The target is the endoribonuclease YbeY from Berkelbacteria bacterium: MSHVIELVEDVRSPVSHDVLAKHLRQILDANFHQFATVEVLMTTDAKIQELNRIHRAKDTVTDVLSFPTAIDSEQGLVVPELTKTVYLGTIVISIPQAKRQIGHFGQDLSAEVLGLAEHGLRHLLGHDHDEDGQWKE

The starting binder is a nanobody, numbered sequentially along its chain: EVQLQASGGGLVQPGGSLRLSCAASGIDIEYMIMSWYRQAPGKQREVVATIGLLGVKFYQDSVEGRFTISRDMAKNTVYLQMNSLKPEDTAVYFCNARNPLTRKDQYWGQGTQVTVSS

The site spans strands and a helical stretch. The binder's CDR2 lies against the strands, where its backbone hydrogen-bonds to target E39 and Y87. CDR1 meets the helical residues K47, E50, L51 and I54, while CDR3 reaches target H55, F67 and the loop around D72. All structures and effects on binding here are a prediction model's estimates, not measurements. Each variant is compared with its parent, the best design so far.

## Variant 1

G55->R + L101->V is expected to give a stronger binder, and becomes the parent. In CDR2, glycine scarcely reached target E39. Arginine forms a salt bridge with target E6, packs against V8 and hydrogen-bonds to the L7 backbone, while its own backbone bonds to E39. In CDR3, the shorter valine keeps target H55 and F67 but loses R56. Arginine's additions probably explain the gain, though neither mutation is tested alone.

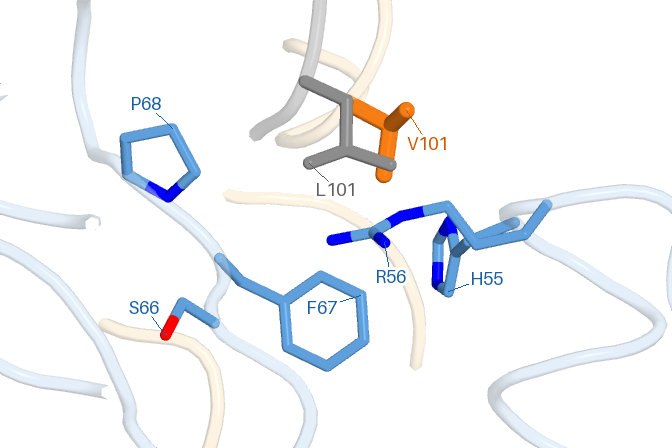
L101->V, with the old side chain gray, the new one orange, and target H55, R56 and F67 blue. In every panel, a dashed line is a polar contact in that particular model; a bond that most other predictions lack is treated as absent in the text.

## Variant 2

V56->Y + P100->K leaves predicted binding about the same, so the parent stays. Tyrosine retains valine's contacts except target E6, and in CDR3 lysine trades target H55 and F67 for P68. The binder shifts, losing the R55 salt bridge and the L53 backbone bond to target E39. The contacts do not show what offsets these losses.

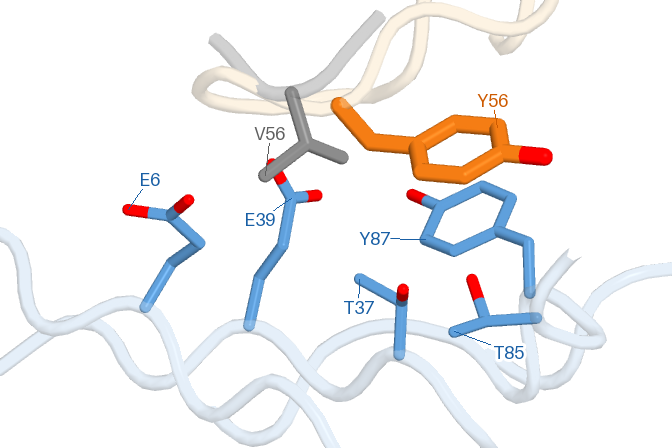
V56->Y beside target E6, T37, E39 and Y87.

## Variant 3

With V56->A + F58->L, the predicted effect is positive, and both CDR2 mutations are kept. Alanine gives up packing on target E6, T37 and Y87 but preserves the backbone bond to E39. Leucine leaves target T37, keeps L82 and Y87, and adds T85 and V86. Smaller nonpolar side chains may let this strand settle more comfortably.

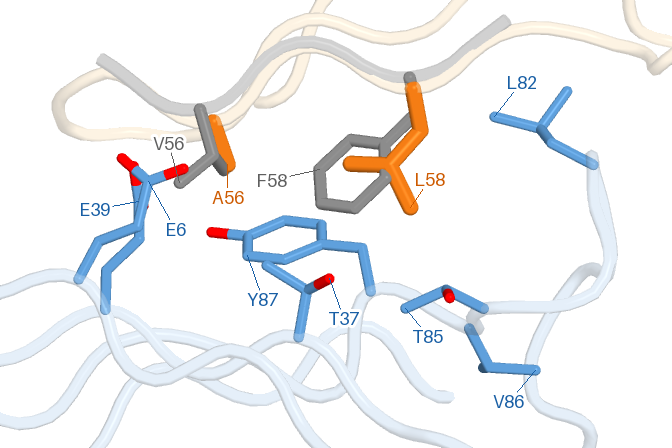
F58->L and V56->A near target E39, L82, T85, V86 and Y87.

## Variant 4

K57->T + K104->R makes no clear predicted difference and is not retained. Neither residue at CDR2 position 57 holds a steady contact. In CDR3, lysine packed against target D72, which arginine only grazes. Both positions appear peripheral.

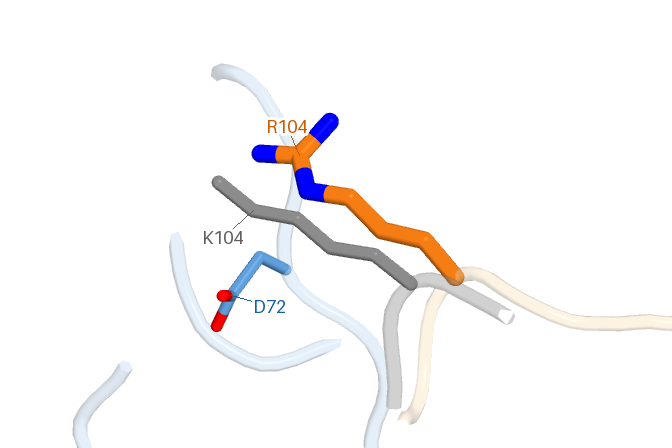
K104->R beside target D72.

## Variant 5

The L53->M + L58->H variant is much less likely to bind, by the model. Methionine reproduces leucine's backbone bonds and its packing on target F67 and T90. Histidine keeps target Y87 and gains a hydrogen bond to T37, but abandons L82, T85 and V86. That bond may be poor compensation for nonpolar packing, although methionine could share the blame.

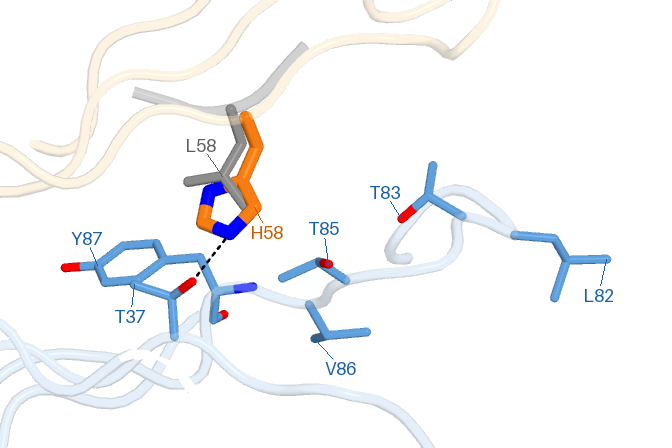
L58->H near target T37, L82, T85, V86 and Y87.

## Variant 6

For L53->R + L58->S, the predicted effect is strongly negative. The model finds no reliable placement for the binder, so new contacts cannot be read. Plausibly, a charge fits badly where leucine met target F67 and T90, and serine is too small and polar to cover target L82 and Y87.

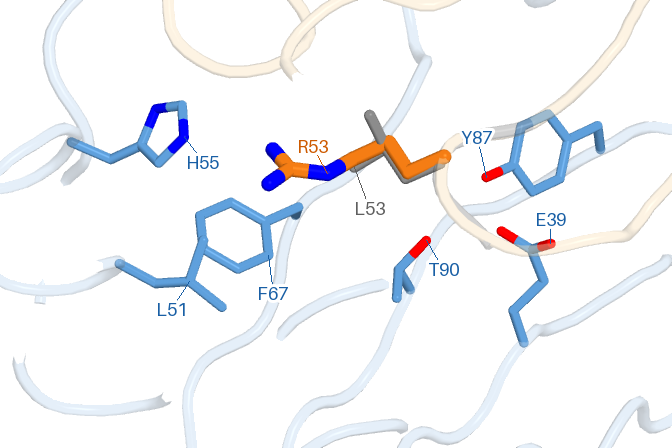
L53->R with target E39, F67, Y87 and T90.

## Variant 7

E30->P + L53->K is expected to make a weaker binder. Proline removes CDR1's salt bridge to target K47. Lysine keeps the backbone bonds and target F67, but exchanges T90 for packing and a hydrogen bond with H55. Nearby, binder Y31 loses target E50 and L51. Either mutation could be loosening the hold on the helix.

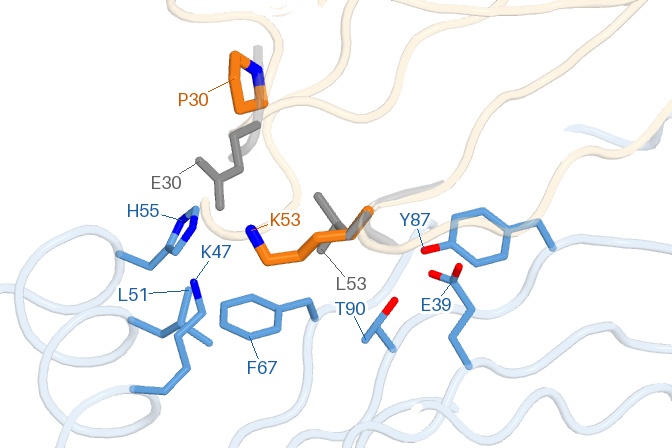
L53->K and E30->P near target K47, H55, F67 and T90.

## Variant 8

L53->Q + Y59->F is less likely to bind, by the model. Glutamine keeps the backbone bonds and target F67, but replaces packing on T90 with a hydrogen bond. CDR2 position 59 merely brushes target L82 with either ring. Glutamine is thus the likelier cause, perhaps because shielding its amide from water costs more than the bond repays.

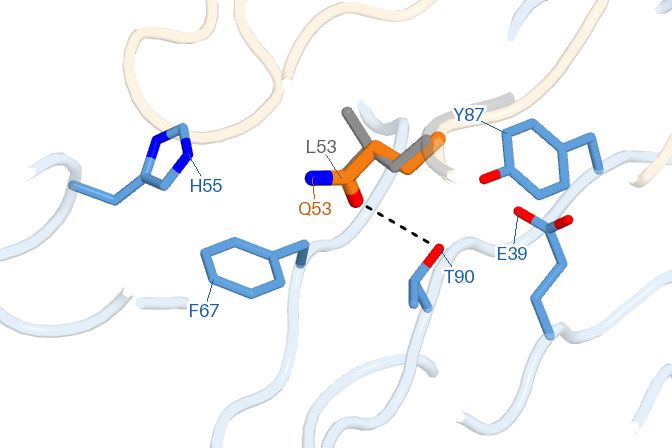
L53->Q beside target F67, Y87 and T90.

## Variant 9

The predicted effect of I33->S + L54->N is sharply negative, with no trustworthy arrangement of the complex. In the parent, I33 of CDR1 rests on target Y87, and L54 of CDR2 nestles among target V8, E39, L41 and T90. Making both polar presumably removes hydrophobic support from the middle of the interface.

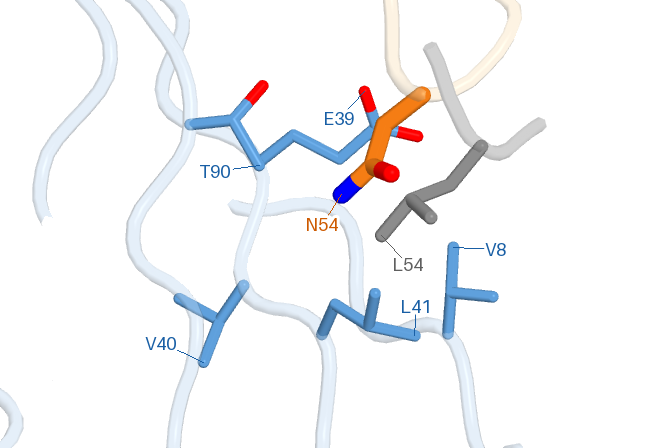
L54->N among target V8, E39, L41 and T90.

## Variant 10

R103->L + K104->N is predicted to be roughly neutral, and the parent stands. Arginine lay against target A70 and W135, whereas leucine takes over the D72 contact from binder K104. Asparagine just skims target Q75. This end of CDR3 seems able to do without both positive charges.

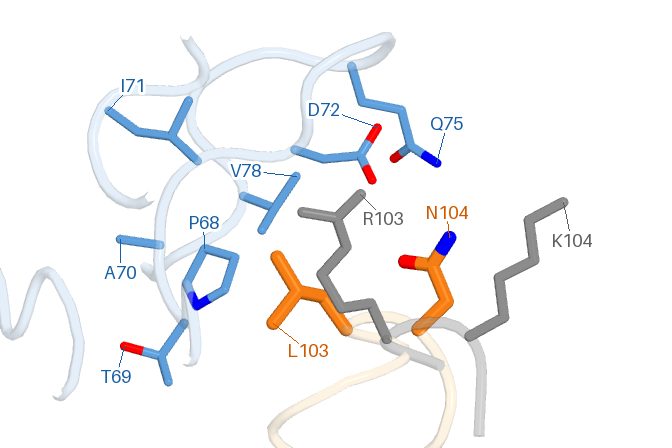
R103->L and K104->N near target A70, D72 and Q75.

## Variant 11

L54->F + A56->G is expected to be a far weaker binder, and the model cannot place it with confidence. Both original residues bond to target E39 through their backbones. Phenylalanine may not fit leucine's space by target V8 and L41, and glycine may make the strand too flexible.

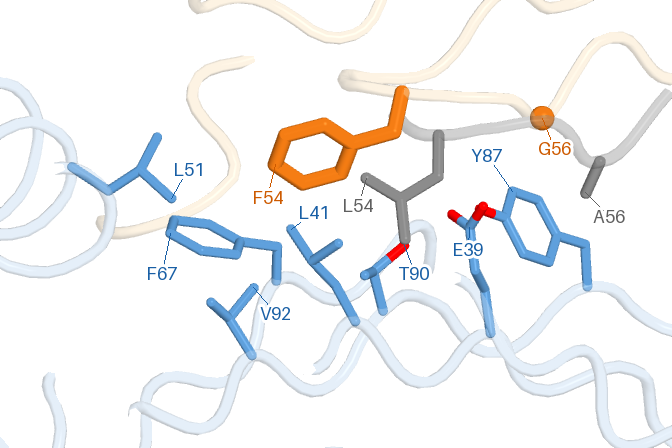
L54->F and A56->G near target E39, L41 and T90.

## Variant 12

With Y31->L + G52->N, binding is much less likely, by the model. Leucine keeps target I54 and forms a backbone bond to H55, but loses tyrosine's hydrogen bond to E50 and its packing on L51. Asparagine presses on target Y87, which glycine hardly touched. The binder shifts, and L53 loses its backbone bonds to target E39 and Y87. New framework contacts with target L77 and V78 apparently do not compensate.

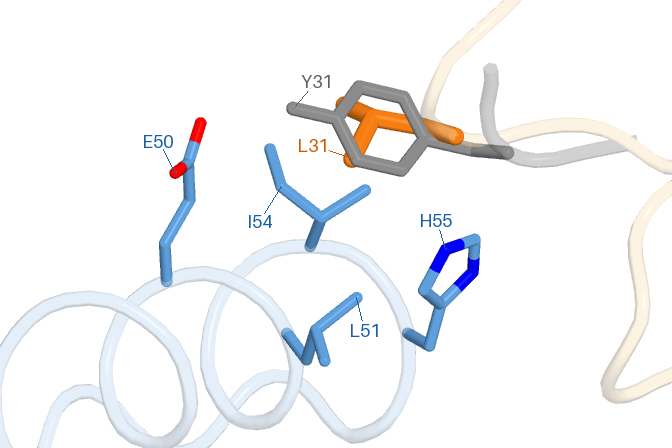
Y31->L beside target E50, L51, I54 and H55.

## Variant 13

N99->S + T102->N has a positive predicted effect and becomes the parent. Neither new CDR3 residue steadily touches the target, and of the old pair only N99 grazed target H55. Elsewhere, binder R103 engages target D72, framework Q60 meets target L82, and framework E64 forms a salt bridge with target K84, while binder L53 loses target T90. The benefit may be indirect, through loop shape.

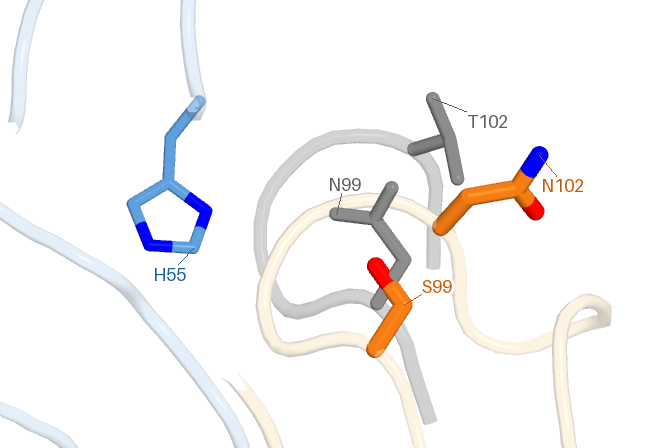
N99->S and T102->N near target H55.

## Variant 14

G52->N + R103->N is expected to give a weaker binder. Position 103 loses its salt bridge to target D72 and its bonds to the backbone of T69 and I71. N52 hydrogen-bonds to target Y87, but the binder shifts and Y31 loses its bond to target E50. Both variants carrying N52 shift, suggesting little room for a side chain there.

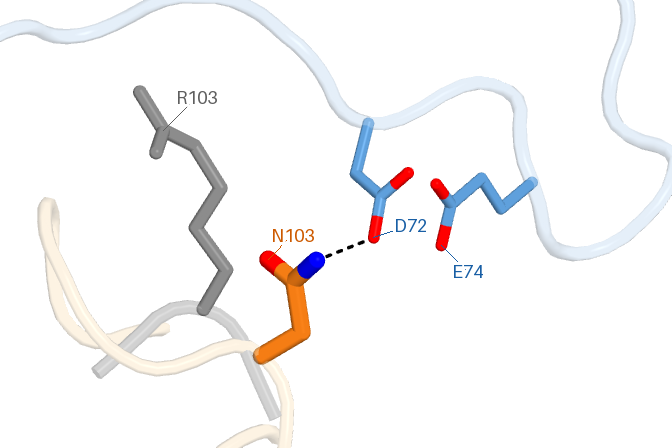
R103->N near target D72 and E74, with the old binder laid onto the new pose.

## Variant 15

L54->W + R103->F is far less likely to bind, by the model. Tryptophan loses target V8 but reaches L51 and V92. Phenylalanine spreads over target P68 through D72, without arginine's polar bonds. The framework loses its Q60 contact and E64 salt bridge. Broader packing is no guarantee of fit, and tryptophan may be too bulky here.

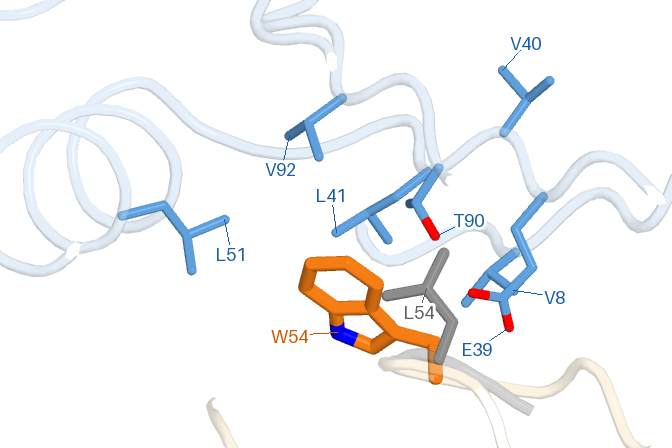
L54->W among target V8, L41, L51, T90 and V92.

## What the target wants

The best design is variant 13, carrying G55->R + V56->A + F58->L + N99->S + L101->V + T102->N: EVQLQASGGGLVQPGGSLRLSCAASGIDIEYMIMSWYRQAPGKQREVVATIGLLRAKLYQDSVEGRFTISRDMAKNTVYLQMNSLKPEDTAVYFCNARSPVNRKDQYWGQGTQVTVSS

It is expected to be a much stronger binder than the start, and its modelled interface is confident.

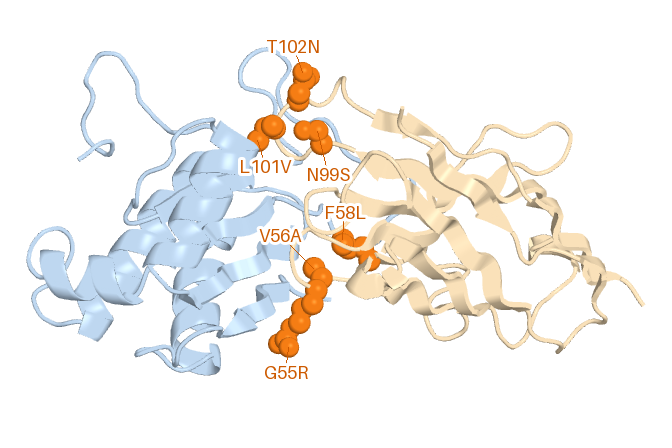
The final complex, with the target pale blue, the binder pale orange and the mutated side chains as orange spheres.

The predictions favor a CDR2 whose backbone bonds to target E39 and Y87, with leucines at binder positions 53 and 54 against target F67 and the V8, L41 and T90 patch. Every variant replacing either leucine fares worse, though each also carries a second mutation. The favored neighbors are glycine at 52, arginine at 55 for target E6, a small alanine at 56 and nonpolar leucine at 58.

Around this core, the model favors binder E30 for target K47, Y31 for the helix at target E50, and I33 for target Y87. Binder R103 pairs with target D72, although an earlier parent tolerates its loss. The changes to avoid, by these predictions, are polar or charged replacements for the CDR2 leucines, aromatic bulk at 54 and crowding at 52, even when they offer new hydrogen bonds or wider contact.